The target was a bacterial DNA ligase, or one domain of it.

Target sequence: MEAYGVNMESKEQPLGSRFEGMTFVVTGTLPTLERKEAAALIEQQGGKVSGSVSKKTSMVLAGENAGSKLTKARELGIQVISEKELLDMLI

Starting minibinder sequence: SNLELIRRYYEGIKRIVEKGKIQLGQNIFDNIQDYFAPLGDPEVEKLLFDLYEEFDKLARKVRNQ

In silico complex, binder last:
């Protein structure tokens, strides 16, 4: 890699830290992942999974039949993502 | 106890979802979480997480029928 002013900085974060300091809430039924599988992927990247949406929530991962957690996310300005968007972040 | 009350609520949710009413079951579960989770009881939080894992499995099974 470079040693001076030439930087070939990777735009990807290392595996195991992409969600460090982030808290997710999972709601509804995801297309392919079970909730525990999605939680494991998030936790493998240093994230936390919580059962309740709060101001500390970083993202809401929403599947089909997502409930009032989407409403709360909108009220607090929290980003809502799909399973596809989660998986795209892990590439 | 709060744990027993949550379990009884969950039995009702299971019956609702087993009838195919997944959205209604989810909304009721969300209401339970909104009421009990802020109390800050670790045993309640663990139960709610465990029951949501069960809920997810049931909802997925019903969706695939």
């Amino acid at each position: 890699m470079e040693a001076y002013g030439v930087n070939m900085e990777s735009k990807e974060q290392p595996l195991g830290s992409r969600f460090e300091g982030m808290t997710f809430v999972v709601t509804g039924t995801l297309p392919t992942l079970e909730r525990k599988e999605a939680a494991a992927l998030i936790e493998q990247q240093g994230g936390k999974v919580s059962g309740s949406v709060s101001k500390k929530t970083s993202m809401v991962l929403a599947g089909e039949n997502a409930g009032s957690k989407l409403t709360k996310a909108r009220e607090l300005g929290i980003q809502v993502i799909s399973e596809k968007e989660l998986l795209d972040m892990l590439i | 106890s709060n744990l027993e009350l949550i379990r009884r609520y969950y039995e009702g949710i299971k019956r609702i979802v087993e009838k195919g009413k997944i959205q209604l079951g989810q909304n009721i579960f969300d209401n339970i979480q909104d009421y009990f989770a802020p109390l800050g009881d670790p045993e309640v939080e663990k139960l709610l997480f465990d029951l949501y894992e069960e809920f997810d499995k049931l909802a997925r099974k019903v969706r695939n029928q």

All structures and effects on binding described here were computed, not measured.

The first candidate changed the binder's glutamate 53 to arginine and arginine 60 to glutamate, and was predicted to impair binding. Both sat on helix 3, where Glu53 had formed a salt bridge with target Arg35, and Arg60 had hydrogen-bonded to the backbone of target Leu30 and Leu33. The candidate could not be placed reliably on the target, but glutamate cannot donate hydrogen bonds as arginine does, and Arg53 may have been repelled by target Arg35 and Lys36. The starting design remained the parent sequence, the one on which further swaps were made.

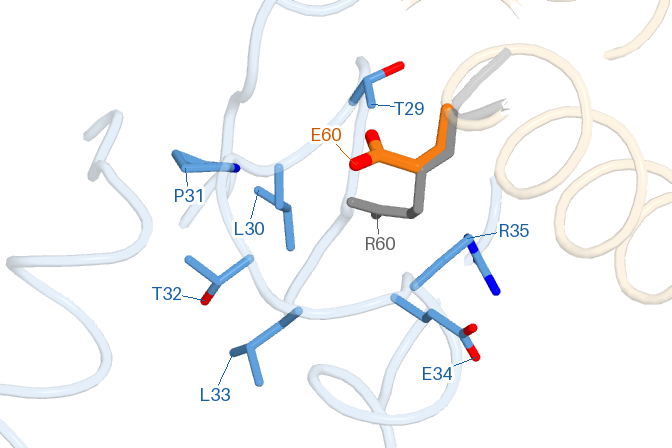
Arginine 60 to glutamate, overlaid on the parent's pose, with the old side chain gray, the new one orange and target residues Thr29 through Arg35 blue. The close-ups each come from a single predicted structure, whose polar contacts are dashed; only those that persist from model to model count as bonds in the text.

Swapping glutamine 26 to arginine and tyrosine 52 to glutamate was predicted to improve binding. On helix 2, Gln26 had hydrogen-bonded to the backbone of target Gly28. Arg26 lay against that glycine and bonded to target Thr29 and the Asn65 backbone, although it approached the like charge of Arg35. On helix 3, Glu52 kept the tyrosine's contact with target Arg35 and added salt bridges to both Arg35 and Lys69. Binder Asp30 and Glu53 lost their own bridges to those residues, but the combined gains apparently outweighed this. The candidate became the parent sequence.

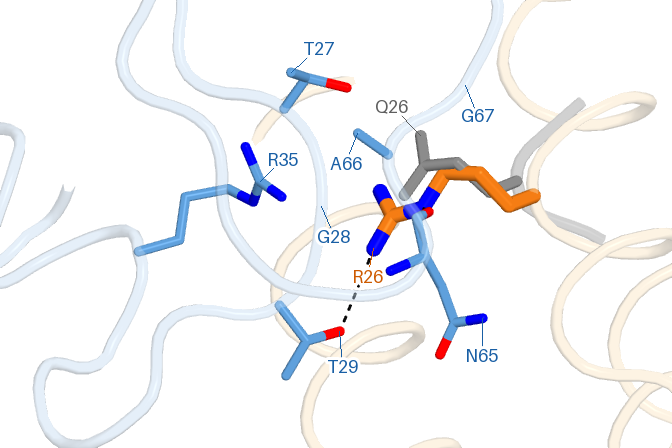
Glutamine 26 to arginine, with target Gly28, Thr29, Arg35 and Asn65.

The calculation strongly disfavored glutamate 52 to aspartate combined with aspartate 56 to glutamine. In the parent, both acids formed salt bridges with target Arg35, and Glu52 also reached Lys69. No dependable complex emerged, so the explanation is an inference: shortening one acid and neutralizing the other probably left this basic patch poorly matched. Neither swap was kept.

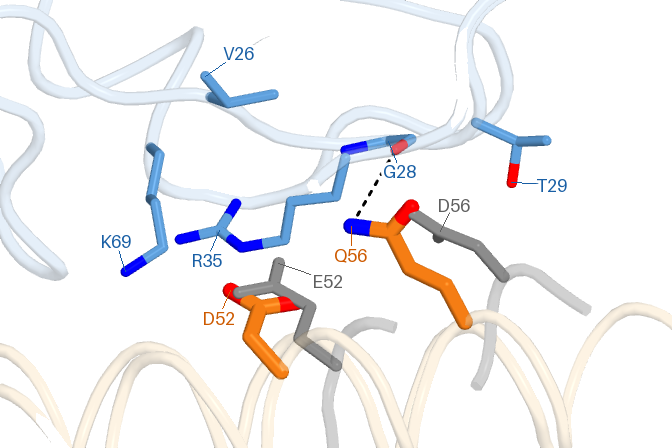
Glutamate 52 to aspartate and aspartate 56 to glutamine, with target Thr29, Arg35 and Lys69.

Alanine 37 to asparagine, together with arginine 60 to tryptophan, was predicted to be very damaging and was discarded. Ala37 had only grazed target Ser52, whereas Arg60 had rested on target Thr29 and bonded to the Leu30 and Leu33 backbone. The new arrangement was uncertain, but a rigid indole would be a poor substitute for a flexible side chain able to reach several backbone carbonyls.

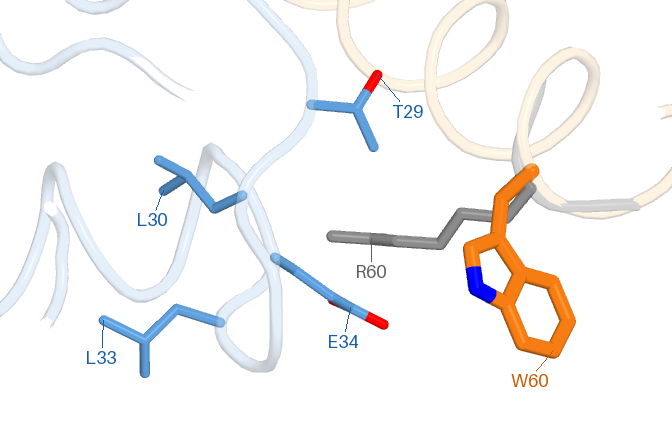
Arginine 60 to tryptophan, overlaid on the parent's pose, with target Thr29, Leu30, Leu33 and Glu34.

Changing glutamate 53 to aspartate and arginine 60 to phenylalanine was predicted to impair binding, so the parent sequence stood. Glu53 had hydrogen-bonded to the backbone of target Arg35 and Lys36, which a shorter acid might not reach, and phenylalanine has no donor to replace those of Arg60. Without a trustworthy structure, neither explanation could be checked.

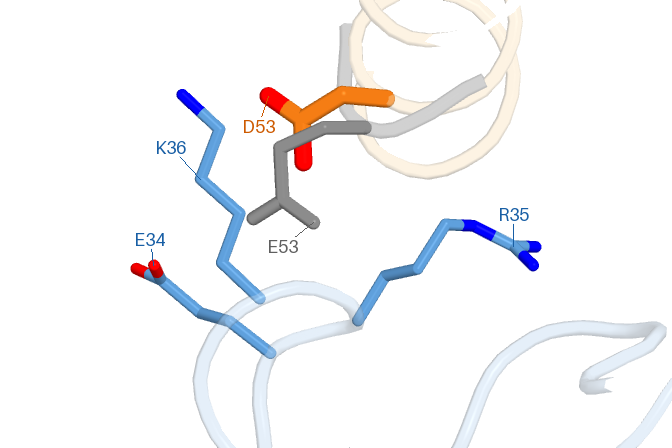
Glutamate 53 to aspartate, with target Glu34, Arg35 and Lys36.

A candidate carrying alanine 37 to glutamate and glutamate 45 to isoleucine was predicted to be tolerated, with no clear change in binding. Glu37 reached further than alanine, hydrogen-bonding to target Gly51 and Ser52, while binder position 45 made no lasting contact in either form. New hydrogen bonds need not bring a gain, perhaps because polar groups must give up water to form them. The swaps were not carried forward.

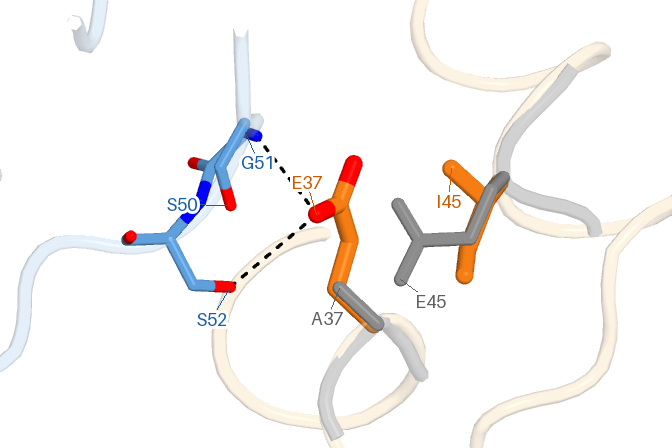
Alanine 37 to glutamate and glutamate 45 to isoleucine, with target Ser50, Gly51 and Ser52.

Valine 44 to isoleucine with glutamate 53 to asparagine was predicted to improve binding greatly. Neither residue at binder position 44 engaged the target consistently. Glu53 had sat close to the negative charge of target Glu34, whereas neutral Asn53 hydrogen-bonded to Arg35 and stayed against Lys36. Nearby, binder Asp56 gained a bond to the target Arg35 backbone. Binder Arg26 lost its contacts with target Gly28 and Thr29 and now lay near Lys69 instead of Arg35. Relief of charge repulsion was a plausible cause of the gain, although the swaps were not separated here. Both entered the parent sequence.

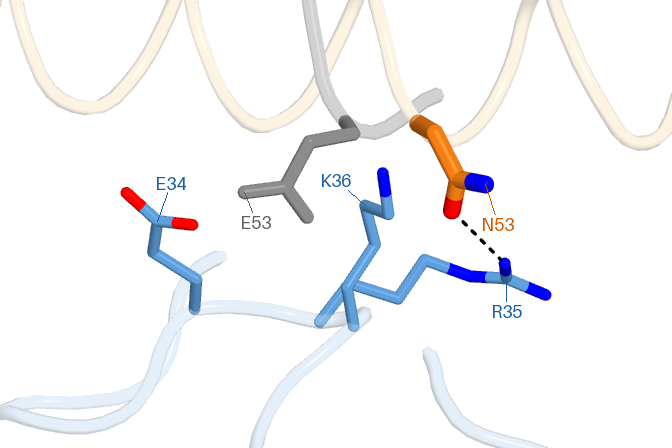
Glutamate 53 to asparagine, with target Glu34, Arg35 and Lys36.

On helix 2, glutamine 33 to methionine plus aspartate 34 to tyrosine was strongly disfavored by the calculation and was dropped. Gln33 had hydrogen-bonded to target Lys69, and Asp34 had only brushed Ser68. The model found no convincing placement. Losing the lysine's polar partner, adding a bulky ring, or both could have been responsible.

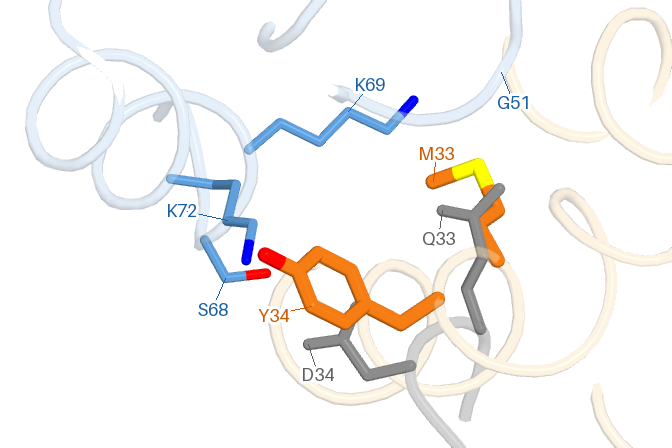
Glutamine 33 to methionine and aspartate 34 to tyrosine, with target Gly51, Ser68, Lys69 and Lys72.

Swapping glutamate 45 to isoleucine and asparagine 53 to glutamate was predicted to impair binding severely. Ile45 made no stable contact, while Glu53 again put a negative charge beside target Glu34, and binder Asp56 lost its bond to the target Arg35 backbone. Because Ile44 was still present and Ile45 had been tolerated in another pairing, this reversal pointed to Asn53 as the likely source of the earlier gain. The parent sequence was retained.

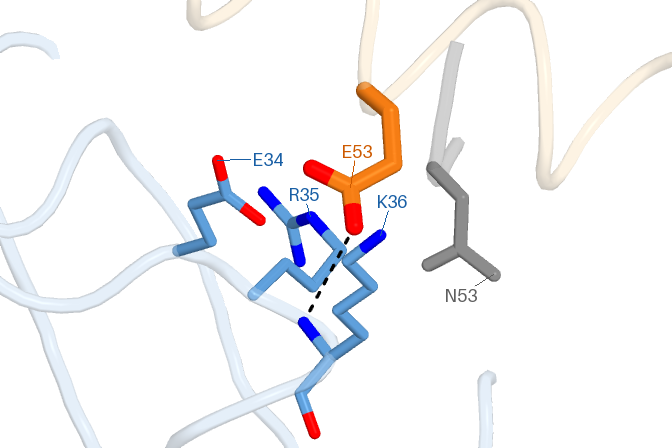
Asparagine 53 to glutamate, with target Glu34, Arg35 and Lys36.

Asparagine 27 to histidine and phenylalanine 49 to tyrosine left predicted binding about the same. His27 settled against target Gly67, which asparagine had only skimmed, and binder Asp30 regained its salt bridge with target Lys69. Tyr49 lost the phenylalanine's faint contact with target Arg35. The added contacts brought no evident benefit, and the candidate was set aside.

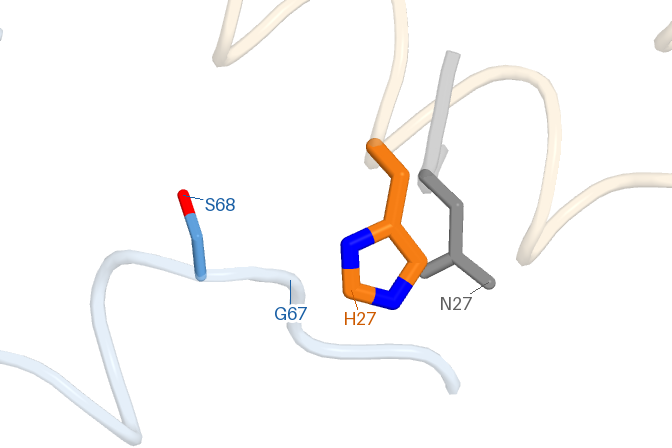
Asparagine 27 to histidine, with target Gly67 and Ser68.

The pairing of glutamate 52 to tryptophan with asparagine 53 to glutamate was predicted to be highly damaging and was not adopted. Its bound geometry was unresolved. Tryptophan could not have replaced the salt bridges from Glu52 to target Arg35 and Lys69, however, and Glu53 presumably brought back the repulsion from target Glu34.

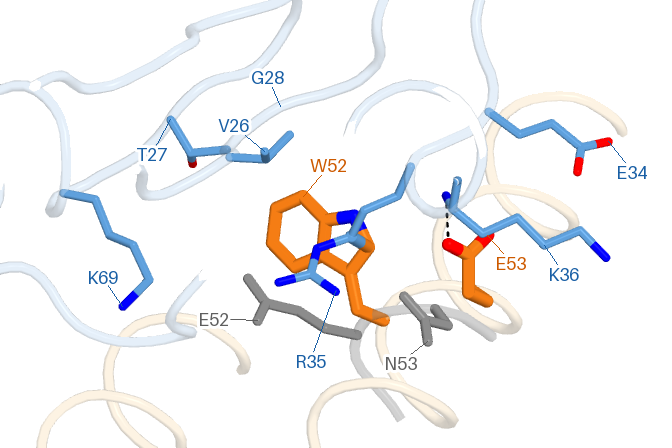
Glutamate 52 to tryptophan and asparagine 53 to glutamate, with target Glu34, Arg35, Lys36 and Lys69.

Glutamine 33 to glutamate alongside arginine 60 to serine was heavily disfavored by the calculation. In the parent, Arg60 bonded to the backbone of target Leu30, Thr32 and Leu33, a loop that serine was probably too short to reach. Glu33 might in principle have paired with target Lys69, the partner of Gln33, but there was no reliable structure to show it. The parent sequence was unchanged.

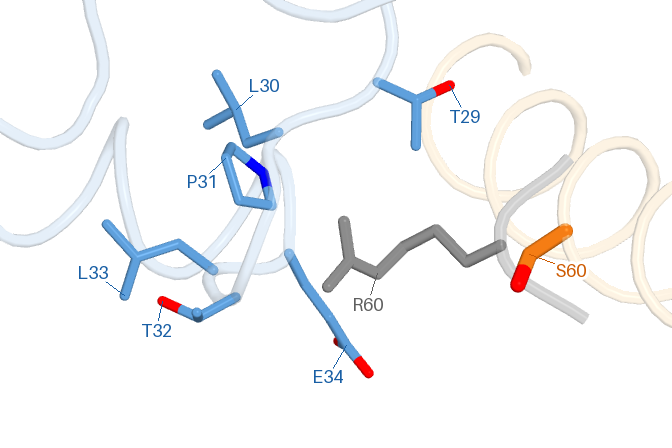
Arginine 60 to serine, with the target loop from Thr29 to Glu34.

With glutamate 52 to methionine and alanine 59 to leucine, binding was predicted to be greatly impaired, and neither swap was retained. Methionine offered the reach of Glu52 but no charge for target Arg35 and Lys69. Leucine added bulk where Ala59 had lightly met target Thr29. Either could have mattered, as the model did not settle on a binding mode.

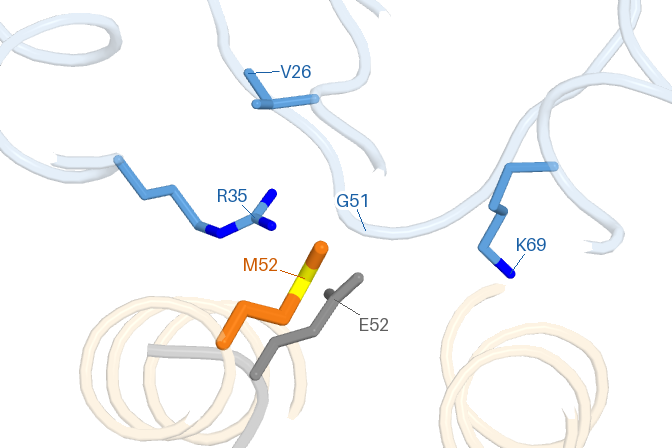
Glutamate 52 to methionine, with target Val26, Arg35, Gly51 and Lys69.

Changing lysine 21 to arginine and phenylalanine 49 to glutamate was predicted to be advantageous. Position 21, in a binder loop, had no persistent target contact before or after, and Glu49 made only glancing contact with target Arg35, as phenylalanine had. Elsewhere, binder Arg26 recovered its contacts with target Gly28, Thr29 and the Asn65 backbone, and no longer sat near Lys69. The swapped residues' own contacts did not explain the gain, although an acid may suit the basic surface nearby. This became the parent sequence.

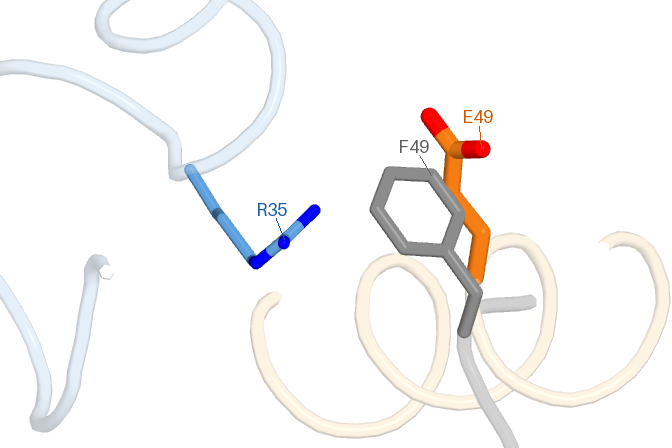
Phenylalanine 49 to glutamate, with target Arg35.

Arginine 26 to isoleucine with glutamate 52 to glutamine was predicted to be severely damaging and went no further. Isoleucine could not supply the hydrogen bonds from Arg26 to target Thr29 and Asn65, and glutamine kept the shape of Glu52 without the charge behind its salt bridges. Both losses were plausible causes, though the modelled complex was too uncertain to inspect.

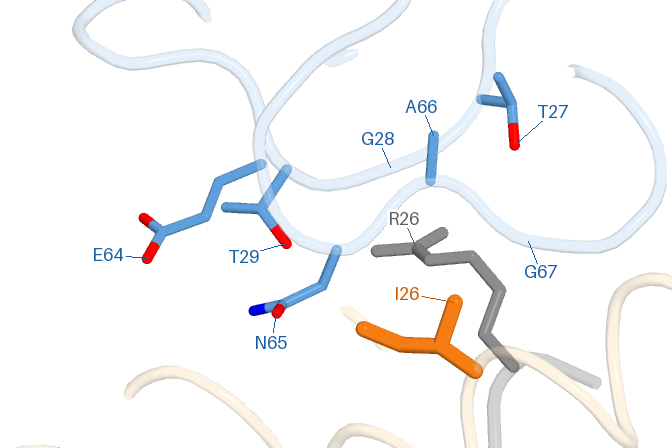
Arginine 26 to isoleucine, with target Gly28, Thr29 and Asn65 through Gly67.

For arginine 26 to tyrosine plus lysine 57 to glutamate, the calculation predicted sharply impaired binding. Tyr26 still hydrogen-bonded to target Thr29 and added bonds to the Gly28 and Thr29 backbone, while Glu57 formed a salt bridge with target Lys36, where Lys57 had merely grazed Glu34. The arginine's contacts with target Ala66 and Gly67 and its bond to the Asn65 backbone were gone, but the contacts did not readily explain so large a loss. The parent sequence stayed in place.

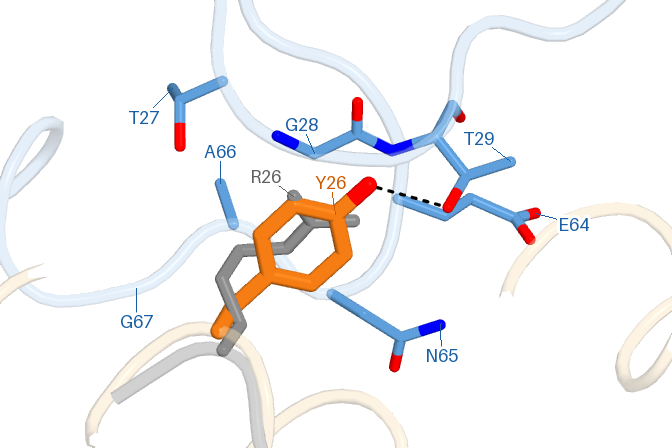
Arginine 26 to tyrosine, with target Gly28, Thr29 and Asn65 through Gly67.

Aspartate 34 to threonine and arginine 60 to glutamine were together strongly disfavored by the calculation, and were rejected. Asp34 had been marginal to the interface, near target Ser68. Glutamine can donate hydrogen bonds, but being shorter than Arg60 and uncharged, it may have failed to hold the backbone around target Leu30. No credible placement was available to confirm this.

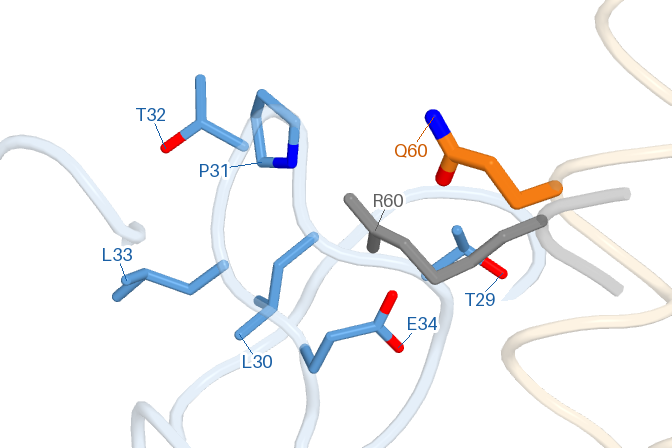
Arginine 60 to glutamine, with the target loop from Thr29 to Glu34.

A candidate with isoleucine 22 to tyrosine and aspartate 56 to proline was predicted to be very damaging and was not kept. Ile22 had leaned on target Asn65, and Asp56 had bonded to the target Arg35 backbone. The new contacts could not be established, but proline would remove that bond and might distort helix 3, while tyrosine might fit poorly beside Asn65.

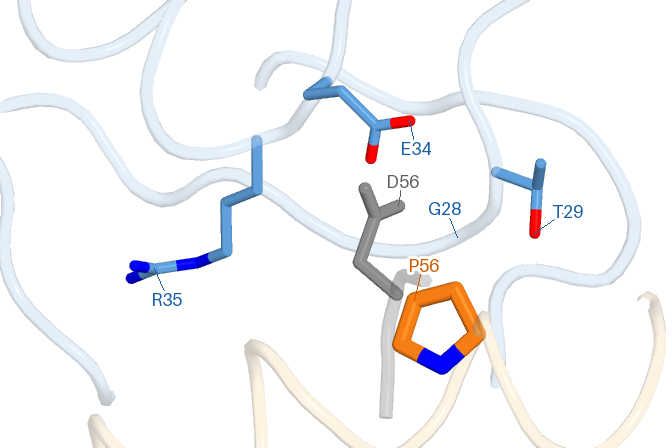
Aspartate 56 to proline, with target Gly28, Thr29, Glu34 and Arg35.

Swapping asparagine 27 to valine and arginine 63 to methionine was predicted to improve binding. Val27 sat against target Gly67, which asparagine had scarcely reached. Met63 kept the arginine's contact with target Thr29 but gave up its bond to the Leu30 backbone, and binder Arg60 lost its bond to target Thr32. Nonpolar side chains may have been less costly to bury at these sites, though neither swap was tested alone. Both were carried forward.

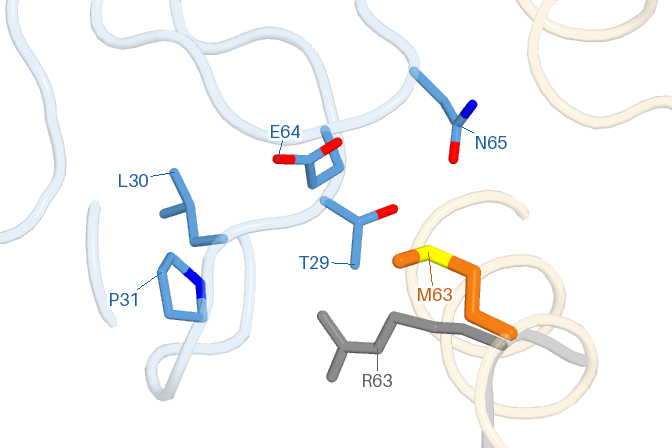
Arginine 63 to methionine, with target Thr29, Leu30, Pro31, Glu64 and Asn65.

That candidate was the best overall, with a confidently modelled interface and predicted binding far better than that of the starting design. It carried the new residues Arg21, Arg26, Val27, Ile44, Glu49, Glu52, Asn53 and Met63.

Final sequence: SNLELIRRYYEGIKRIVEKGRIQLGRVIFDNIQDYFAPLGDPEIEKLLEDLENEFDKLARKVMNQ

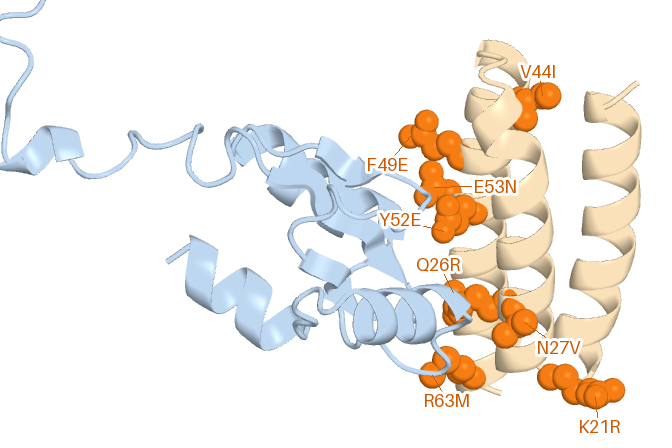
The whole final complex, with the target pale blue, the binder pale orange and the side chains that differ from the start as orange spheres.

Against this target, the predictions favored a binder that met Arg35 and Lys69 with acidic and polar side chains. Binder Glu52 bridged both, Asp30 and Gln33 engaged the lysine, and Asp56 held the arginine's backbone. At binder position 53, close to target Glu34, a neutral amide was preferred to an acid. Long hydrogen-bond donors suited the target's loops, with binder Arg26 reaching Thr29 and Asn65, and binder Arg60 reaching Leu30 and Leu33. Around these, nonpolar Ile22, Val27 and Met63 rested on target Asn65, Gly67 and Thr29, respectively.

The predictions disfavored candidates that replaced Arg26, Gln33, Asp56 or Arg60, shortened or neutralized Glu52, or returned glutamate to position 53. Because the swaps came in pairs, this advice is firmest at positions 52, 53 and 60, where several different candidates agreed.